Engineer: This site mixes greasy side chains with charged ones and exposed backbone, so a binder has to cover hydrophobic surface without stranding polar groups. The target is an HTH MerR-type domain-containing protein from an Omnitrophica bacterium, and the binder is an antibody Fv.

Target: MNSKEEKIYKIKDIAQELGVSIQTVKNYENLGILPKAKRDEKGWRYYTQEDLIKIKALYKEEIKRI

Starting binder: VH: QVQLVQSGAEVKKPGSSVKVSCKASGGSVSLPAVSWVRQAPGQGLEWMGWIIRILDRANYAQKFQGRVIITADESSNTAYMELNSLKSEDTAVYYCAKVYFYVDPSNESLITLVLEIWGQGTMVTVSS VL: DIVLTQTPLSLPVSLGDQASISCRSSQSSLYSGLYNNLHWYLQKPGQSPKLLIYKVSSRASGVPDRFSGSGSGTDFTLKISRVEAEDLGVYFCSQVGQGLRVTFGAGTKLELK

Structure prediction before any mutation:
Amino acid sequence: MNSKEEKIYKIKDIAQELGVSIQTVKNYENLGILPKAKRDEKGWRYYTQEDLIKIKALYKEEIKRI
Amino acid sequence: QVQLVQSGAEVKKPGSSVKVSCKASGGSVSLPAVSWVRQAPGQGLEWMGWIIRILDRANYAQKFQGRVIITADESSNTAYMELNSLKSEDTAVYYCAKVYFYVDPSNESLITLVLEIWGQGTMVTVSS
Amino acid sequence: DIVLTQTPLSLPVSLGDQASISCRSSQSSLYSGLYNNLHWYLQKPGQSPKLLIYKVSSRASGVPDRFSGSGSGTDFTLKISRVEAEDLGVYFCSQVGQGLRVTFGAGTKLELK
């Protein structure tokens, strides 16, 4: 066992972090302004800690809310 | 405030390539999202594409697919636009612009982008 | 792809006139997106373009309130209530479409009579 313990996130966790709906996270991914989600064996989206860090940085630095 | 400074004017022969640089300063240490737009002499604005460096994601206008490559170098805070197989009609001023994405407050699924801060432009002349 | 049609292409004015510039989009089926994704840029002589109006009607920082944008559906308008010398130049509308791809109108040159 030489794998690092790695926290994974589901699309619900990303939606909560950004304060938006799950459908909104899917839409942002489809538009190309979020990292492409990784898929498990059943095809469910998941995200790594590194993905979350990128998402938060993009939302802080590149995305403006009115 | 983000500032964008572009490389100097270039004179090129048909069939060659040009690579224009756009260095960002005054913002975060990460290279911002950048778009490229050109303007032929006496003509309007023509969008070429954008890049989001942290995602390694670029998107190009259909007209330039296969001829344009937009890249970024994090270590130098510089974005690049390379245009290949140059023709005389590629003679233009090439601009980089800082892209911001705006969320619609009434529907967070809707988003737009705005070319908010522009570089000074780079004249590229293609002639025999 | 979106086609933006600006009218007029040349708009001669006297200082103090009201000016009105139209931008019409070919994309009637993207109703909500078209409304929120239309922007205006001003390019003064010898300068880079600058953002003037974003999201149909929001003025960019430092843009005087004599500029206003409006519109919905496929028809959008930029108005200048009283033209001043610093307003002269070329006005471009721009729309963001599917895939966050950008289109510009051909431009409207605001110039003195």

Analyst: All structures and outcomes here are computed, and none is measured. H: and L: mark the binder's heavy and light chains, each numbered sequentially; unprefixed residues are the target's. Each design is compared with the parent sequence, the best so far.

Engineer: H:Ile52 touches Ile33, and H:Ile54 touches Lys54 and Leu58. H:Phe101 lies against Ile33, Glu62 and Ile63, with backbone hydrogen bonds to Glu62 and Lys64. How do H:I52L, H:I54P and H:F101Y affect the thermodynamic favourability of binding?

Analyst: It drops sharply in the prediction, and no reliable pose emerges. Proline may distort CDR-H2, or the added hydroxyl may suit the greasy patch poorly.

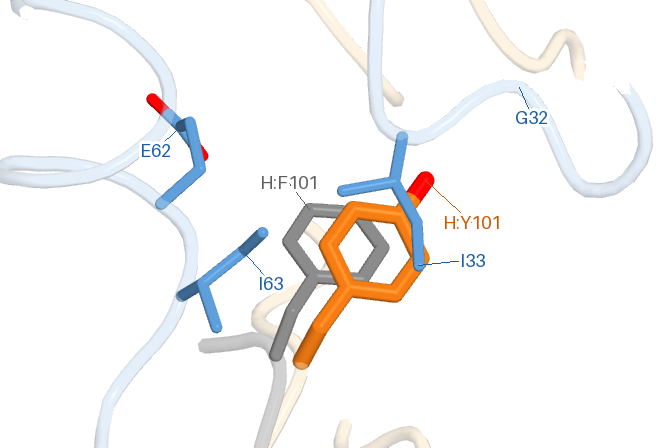
H:F101Y near Ile33, Glu62 and Ile63, with the old side chain gray, the new orange and target residues blue. Dashes in these pictures mark polar contacts in a single prediction; a bond that most other predictions lack is treated as absent in the text.

Engineer: H:Ser30 has no stable contact. H:Val103 touches Arg65 and pairs with the Lys64 backbone. H:Glu108 touches Val20, salt-bridges Arg65 and bonds to Tyr28 through its backbone. Is H:S30N with H:V103T and H:E108P a gain-of-binding design?

Analyst: Yes, it gains predicted binding and becomes the parent sequence. H:Asn30 grazes Glu62, H:Thr103 adds Ile63, and H:Ile111 reaches Tyr28. H:Pro108 gives up the salt bridge but keeps Val20 and Tyr28. Proline may stiffen CDR-H3 helpfully, though the three replacements share the credit.

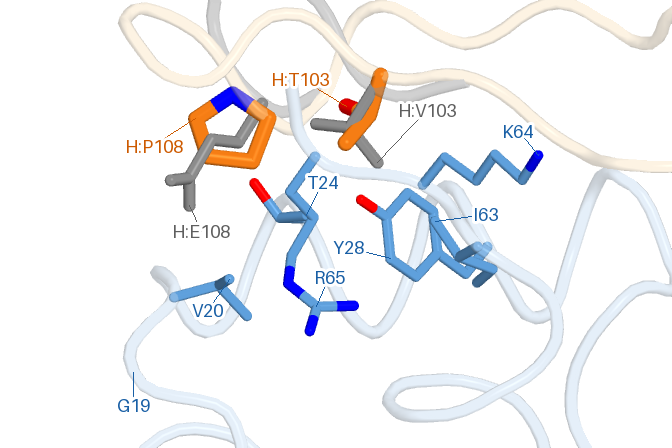
H:V103T and H:E108P with Val20, Tyr28, Ile63, Lys64 and Arg65.

Engineer: H:Tyr100 rests on Glu62 and Lys64, H:Phe101 on Ile33 and Ile63, and L:Gly99 grazes Leu31. Do H:Y100L, H:F101E and L:G99I strengthen or weaken binding?

Analyst: They are predicted to weaken it greatly, leaving no dependable pose. Two rings disappear, and burying a carboxylate beside isoleucines and Glu62 is probably costly.

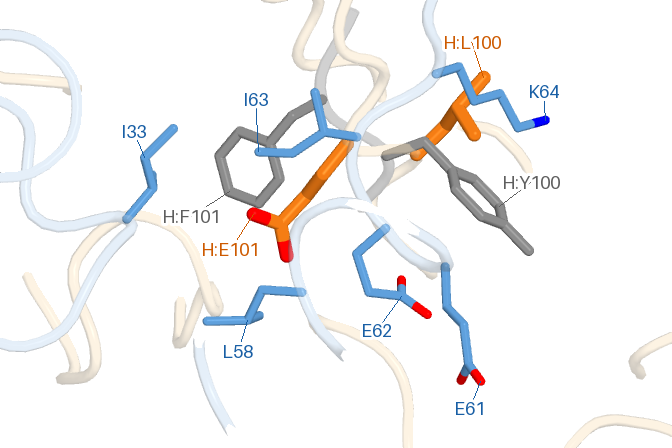
H:F101E and H:Y100L, laid onto the parent's pose, near Ile33, Glu62, Ile63 and Lys64.

Engineer: H:Arg57 touches Gly32, H:Ser106 has no steady partner, and H:Ile111 meets Tyr28, Ile33 and Ile63. True or false: H:R57T, H:S106D and H:I111V strengthen binding.

Analyst: False; modelled binding weakens. H:Thr57 and H:Asp106 make no lasting contact. H:Val111 trades Ile63 for Leu31, while H:Thr103 picks up Tyr28. Valine may fill this hydrophobic patch less well, but it is not tested alone.

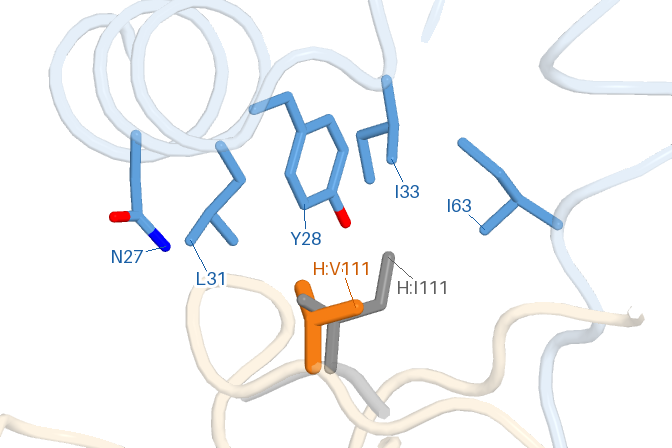
H:I111V with Tyr28, Leu31, Ile33 and Ile63.

Engineer: H:Pro32 sits against Glu62. What does H:P32G do to the favourability of binding?

Analyst: It goes up in the prediction, giving a new parent sequence. Glycine only brushes Glu62, so added contact is not the explanation. Removing the ring may relieve crowding or let CDR-H1 relax.

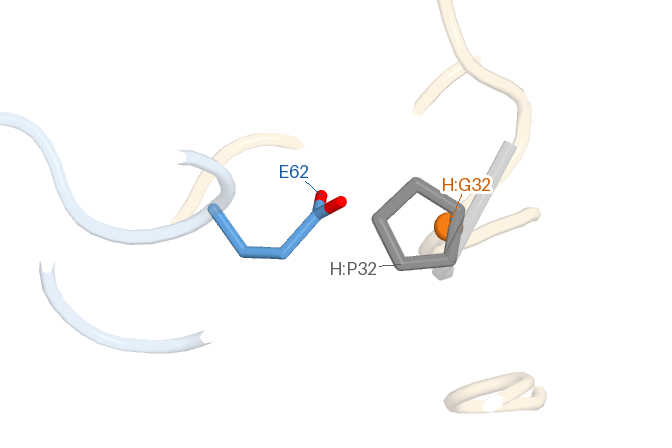
H:P32G beside Glu62.

Engineer: H:Arg57 now touches Gly32 and hydrogen-bonds to the Gly32 and Leu34 backbone. Should H:R57T alone count as gaining binding?

Analyst: No, the predicted effect is neutral, and arginine stays. Threonine merely skims Gly32. Those hydrogen bonds may be worth little more than the bonds to water they replace.

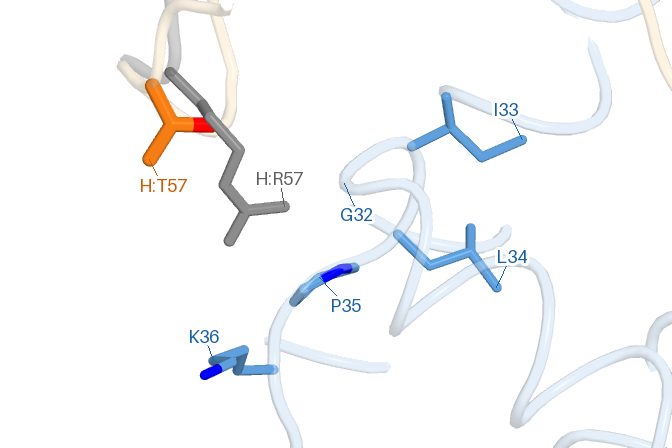
H:R57T by the target loop from Gly32 to Lys36.

Engineer: H:Trp50 grazes Leu31 and Gly32, H:Val99 grazes Glu62, and L:Leu100 leans on Leu31. Do H:W50F, H:V99Q and L:L100M strengthen or weaken binding?

Analyst: They are predicted to strengthen it, and all three enter the parent sequence. H:Phe50 has no steady contact, H:Gln99 still grazes Glu62, and L:Met100 keeps Leu31. The contacts do not explain the gain; the loops may simply fit together better.

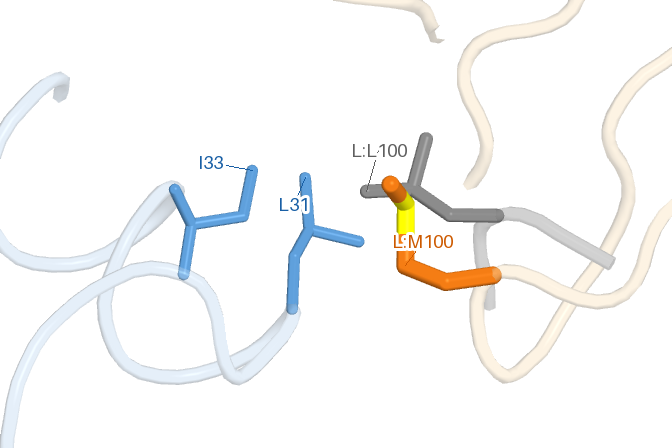
L:L100M with Leu31 and Ile33.

Engineer: H:Pro105 lies on Arg65 and Ile66. True or false: H:P105V strengthens binding.

Analyst: False; computed binding is essentially unchanged, so proline remains. Valine keeps both contacts, and its free backbone NH permits a hydrogen bond to Ile66. L:Leu34 also reaches Leu31, but L:Lys55 loses its bond to the Ile66 backbone, so the changes may cancel.

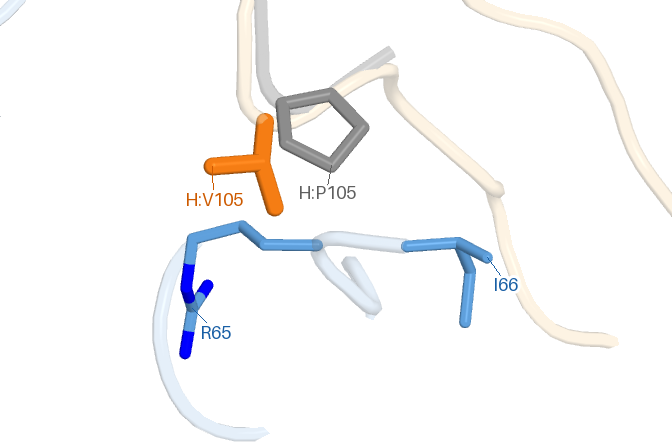
H:P105V against Arg65 and Ile66.

Engineer: H:Arg57 still bonds to the Gly32 and Leu34 backbone. How does H:R57M affect favourability?

Analyst: It goes down in the model. Methionine settles on Ile33, Leu34 and Pro35, and the light chain gains contacts with Leu31. Since threonine drops the same bonds harmlessly, their loss is not enough to explain this. Perhaps methionine shields backbone polar groups from water without satisfying them.

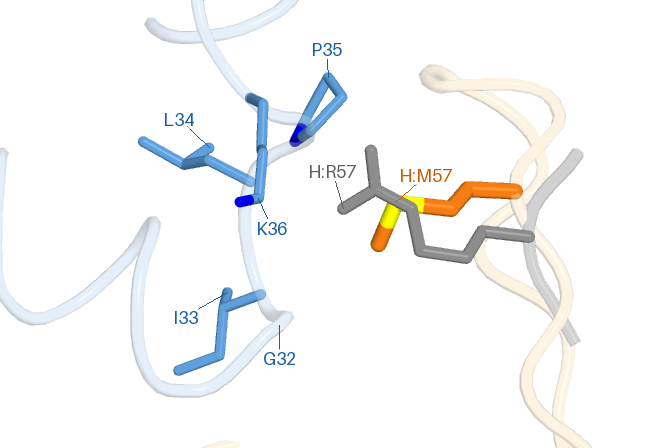
H:R57M with Gly32, Ile33, Leu34 and Pro35.

Engineer: H:Thr103 now hydrogen-bonds to Tyr28, touches Ile63 and Arg65, and pairs with the Lys64 and Ile66 backbone. H:Ser109 bonds to Thr24 and, through its backbone, Asn27. L:Tyr35 has no regular contact. Do H:T103V, H:S109I and L:Y35F gain binding?

Analyst: No, predicted binding is level, and the parent sequence stands. H:Val103 lies against Tyr28 and H:Ile109 against Gln23, Thr24 and Asn27, with backbone bonds intact. L:Phe35 remains unengaged, and H:Ile111 loses Ile63. Packing seems to compensate for the two lost hydroxyl bonds.

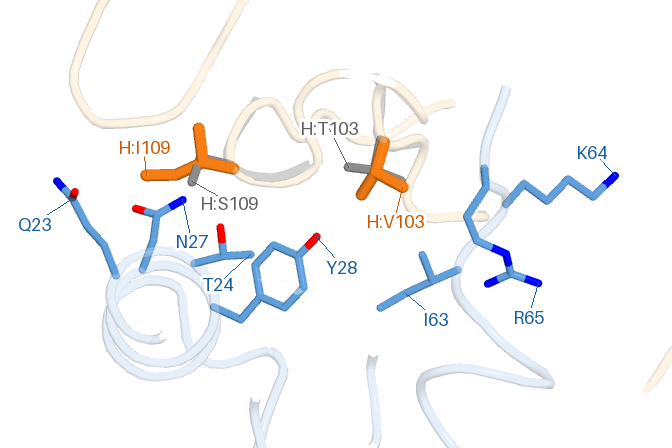
H:T103V and H:S109I with Gln23, Thr24, Asn27, Tyr28 and Ile63.

Engineer: H:Asn30 brushes Glu61, H:Ile52 brushes Gly32, Ile33 and Leu58, and H:Tyr100 covers Glu62 and Lys64. Do H:N30P, H:I52E and H:Y100S strengthen or weaken binding?

Analyst: They are predicted to weaken it severely. H:Pro30 and H:Ser100 lose contact, and H:Glu52 meets Leu58 with its charge close to Glu62. Glu62 loses its H:Lys98 salt bridge and H:Phe101 backbone bond, despite new contacts from H:Arg53 and H:Ile54. Repulsion and the missing ring plausibly both contribute.

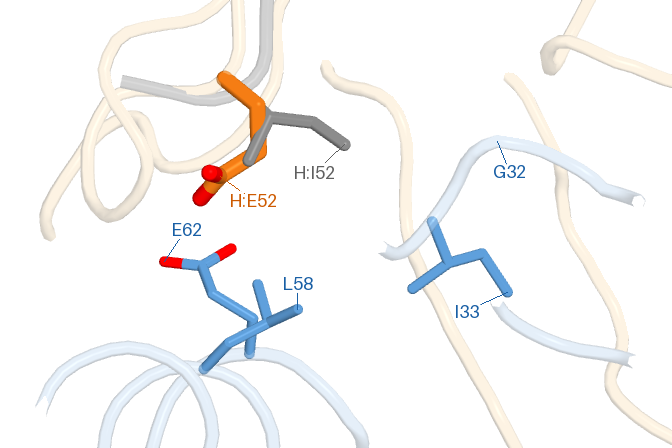
H:I52E among Gly32, Ile33, Leu58 and Glu62.

Engineer: H:Asn107 has no consistent target contact. True or false: H:N107I strengthens binding.

Analyst: False; expected binding hardly moves, and asparagine is kept. Isoleucine finds no partner either, so its hydrophobic surface presumably goes unused.

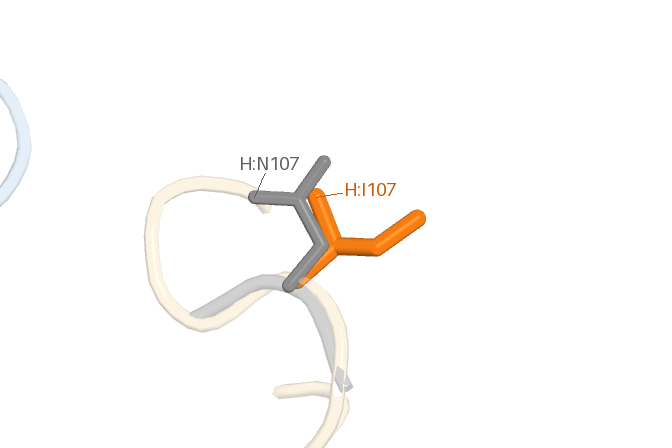
H:N107I, with no target residue close enough to draw.

Engineer: H:Tyr102 rests on Lys64 and Ile66, H:Glu116 salt-bridges Lys64, and L:Met100 touches Leu31. How does favourability respond to H:Y102M, H:E116Y and L:M100N?

Analyst: It falls in the prediction. H:Met102 keeps both partners, H:Tyr116 has none, and L:Asn100 swaps packing for a backbone bond to Leu31. H:Leu113 and L:Gly99 gain contacts while H:Arg57 lets go. Losing the counter-charge for Lys64 is one likely cost.

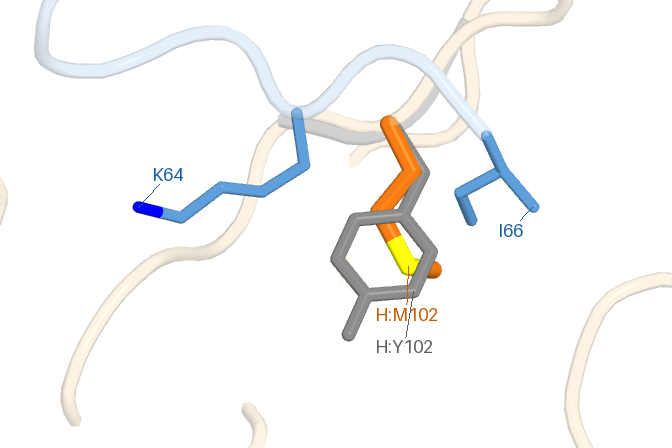
H:Y102M against Lys64 and Ile66.

Engineer: H:Gly32 skims Glu62, H:Thr103 bonds to Tyr28 and the target strand, and H:Pro108 meets Val20 and Tyr28. Is H:G32L with H:T103V and H:P108D a gain-of-binding design?

Analyst: No, it loses predicted binding. H:Leu32 presses on Glu61 and Glu62, H:Val103 retains the strand pairing, and H:Asp108 shifts to Thr24 and Asn27. H:Asn30 bonds to Glu61, but hydrophobic contacts with Ile66, Ile63 and Leu31 are lost. H:Val103 appears in an earlier neutral design, so the other two are likelier causes.

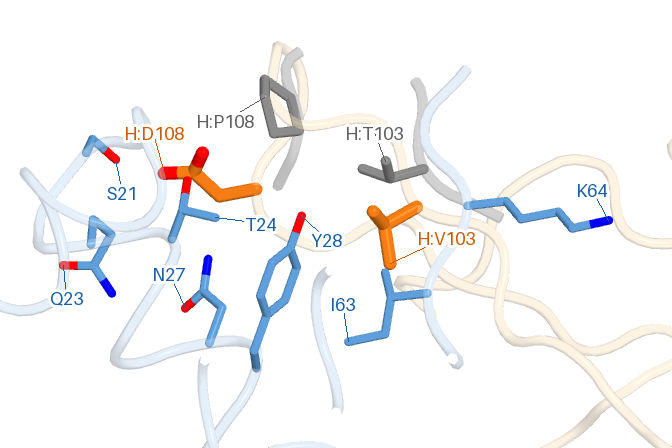
H:T103V and H:P108D with Thr24, Asn27, Tyr28, Ile63 and Lys64.

Engineer: H:Asn30 and H:Gly32 lightly touch Glu61 and Glu62 respectively, and H:Tyr102 covers Lys64 and Ile66. Do H:N30S, H:G32L and H:Y102F strengthen or weaken binding?

Analyst: They are predicted to weaken it. H:Ser30 grazes Glu62, H:Leu32 grazes both glutamates, and H:Phe102 keeps its partners. The contacts reveal little, but both leucine designs and the glycine result suggest that bulk at H:32 is unwelcome.

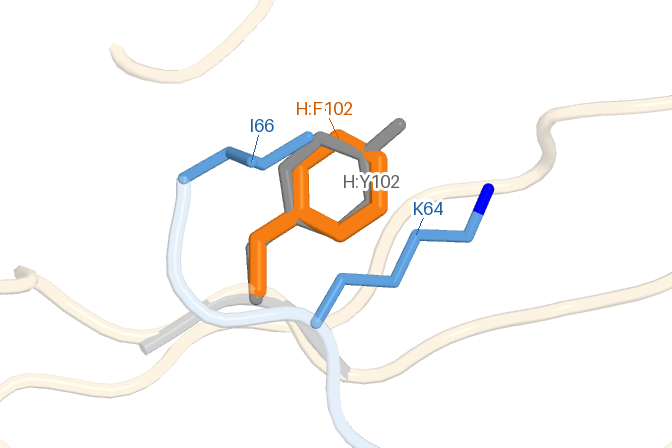
H:Y102F against Lys64 and Ile66.

Engineer: H:Arg57 holds the Gly32 loop, H:Phe101 covers Ile33, Glu62 and Ile63, and H:Pro108 meets Val20 and Tyr28. True or false: H:R57V, H:F101L and H:P108T strengthen binding.

Analyst: False; predicted binding is much weaker, with no trustworthy pose. Leucine is hydrophobic but may not match the ring's shape, and the other replacements could add to the loss.

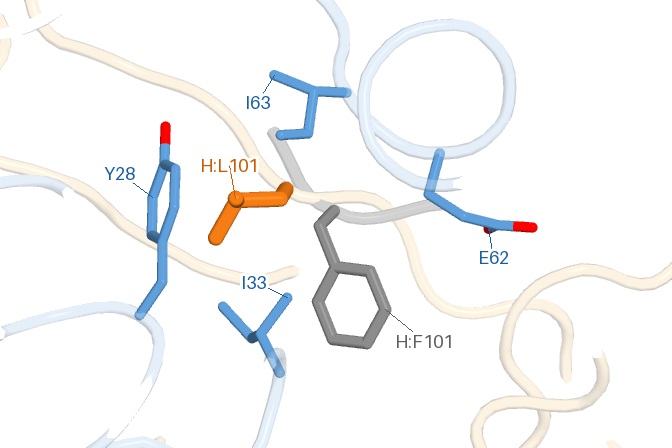
H:F101L among Tyr28, Ile33, Glu62 and Ile63.

Engineer: H:Ile54 contacts Lys54 and Leu58, H:Phe101 spans Ile33 and the strand edge, and L:Met100 touches Leu31. How do H:I54Y, H:F101N and L:M100V affect favourability?

Analyst: It falls steeply in the model. H:Tyr54 and L:Val100 keep their partners, but H:Asn101 offers only a hydrogen bond to the Glu62 backbone. H:Arg57 detaches as H:Phe50, H:Ile52 and H:Arg53 gain contacts. The lost packing and backbone pairing at H:101 probably matter most.

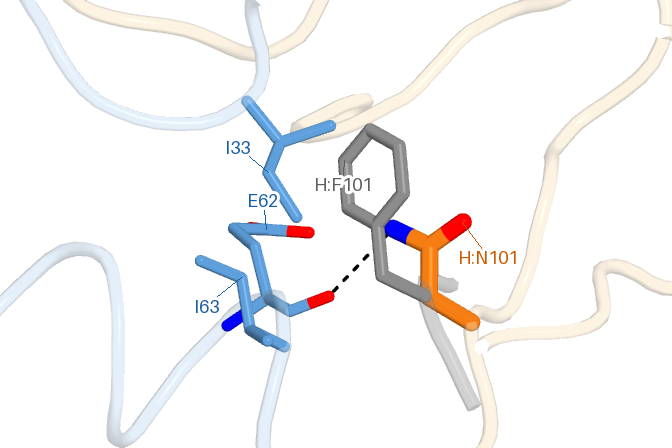
H:F101N with Ile33, Glu62 and Ile63.

Engineer: H:Lys98 salt-bridges Glu62, H:Phe101 touches Ile33, Glu62 and Ile63, and H:Pro105 touches Arg65 and Ile66. Do H:K98Y, H:F101R and H:P105I gain binding?

Analyst: No, the predicted loss is large. H:Tyr98 hydrogen-bonds to Glu62. H:Arg101 keeps the packing partners and salt-bridges Glu62, but loses the backbone bond to it. H:Ile105 bonds to Ile66 and leaves Arg65. H:Tyr100 disengages, despite some new contacts elsewhere. The new salt bridge probably cannot repay placing a charge against isoleucines.

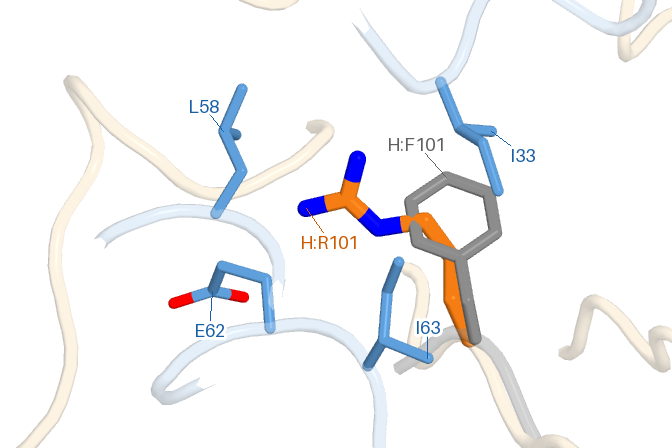
H:F101R with Ile33, Leu58, Glu62 and Ile63.

Engineer: Which design comes out best overall?

Analyst: The one carrying H:S30N, H:P32G, H:W50F, H:V99Q, H:V103T, H:E108P and L:L100M. Its predicted binding is far better than the starting binder's, and its interface is modelled with confidence.

Final binder: VH: QVQLVQSGAEVKKPGSSVKVSCKASGGSVNLGAVSWVRQAPGQGLEWMGFIIRILDRANYAQKFQGRVIITADESSNTAYMELNSLKSEDTAVYYCAKQYFYTDPSNPSLITLVLEIWGQGTMVTVSS VL: DIVLTQTPLSLPVSLGDQASISCRSSQSSLYSGLYNNLHWYLQKPGQSPKLLIYKVSSRASGVPDRFSGSGSGTDFTLKISRVEAEDLGVYFCSQVGQGMRVTFGAGTKLELK

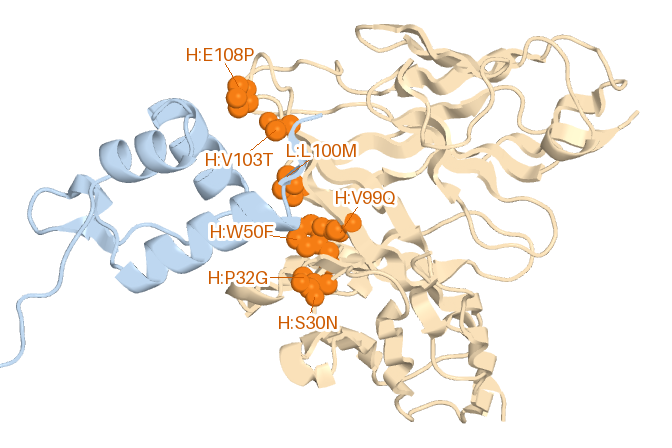
The whole final complex, with the target pale blue, the binder pale orange and side chains changed from the start as orange spheres.

Engineer: What does this target want from a binder?

Analyst: The predictions favour a CDR-H3 that pairs backbones with the target from Glu62 to Ile66, through H:Phe101 and a threonine or valine at H:103. Phenylalanine at H:101 looks central: every design replacing it fares far worse, though always with other replacements present.

Around that core, they favour keeping aromatic H:Tyr100 and H:Tyr102 over Lys64, with H:Lys98 and H:Glu116 answering the charges of Glu62 and Lys64. Hydrophobic side chains cover the rest: H:Ile54 and H:Leu55 on Leu58, H:Pro108 on Val20, H:Ile111 on Tyr28, Ile33 and Ile63, and L:Met100 on Leu31. Glycine is preferred at H:32, while H:105 accepts proline or valine and H:57 arginine or threonine.

The predictions argue against charged or polar groups on the Ile33 and Ile63 patch, another acid beside Glu62, bulk at H:32 and methionine at H:57.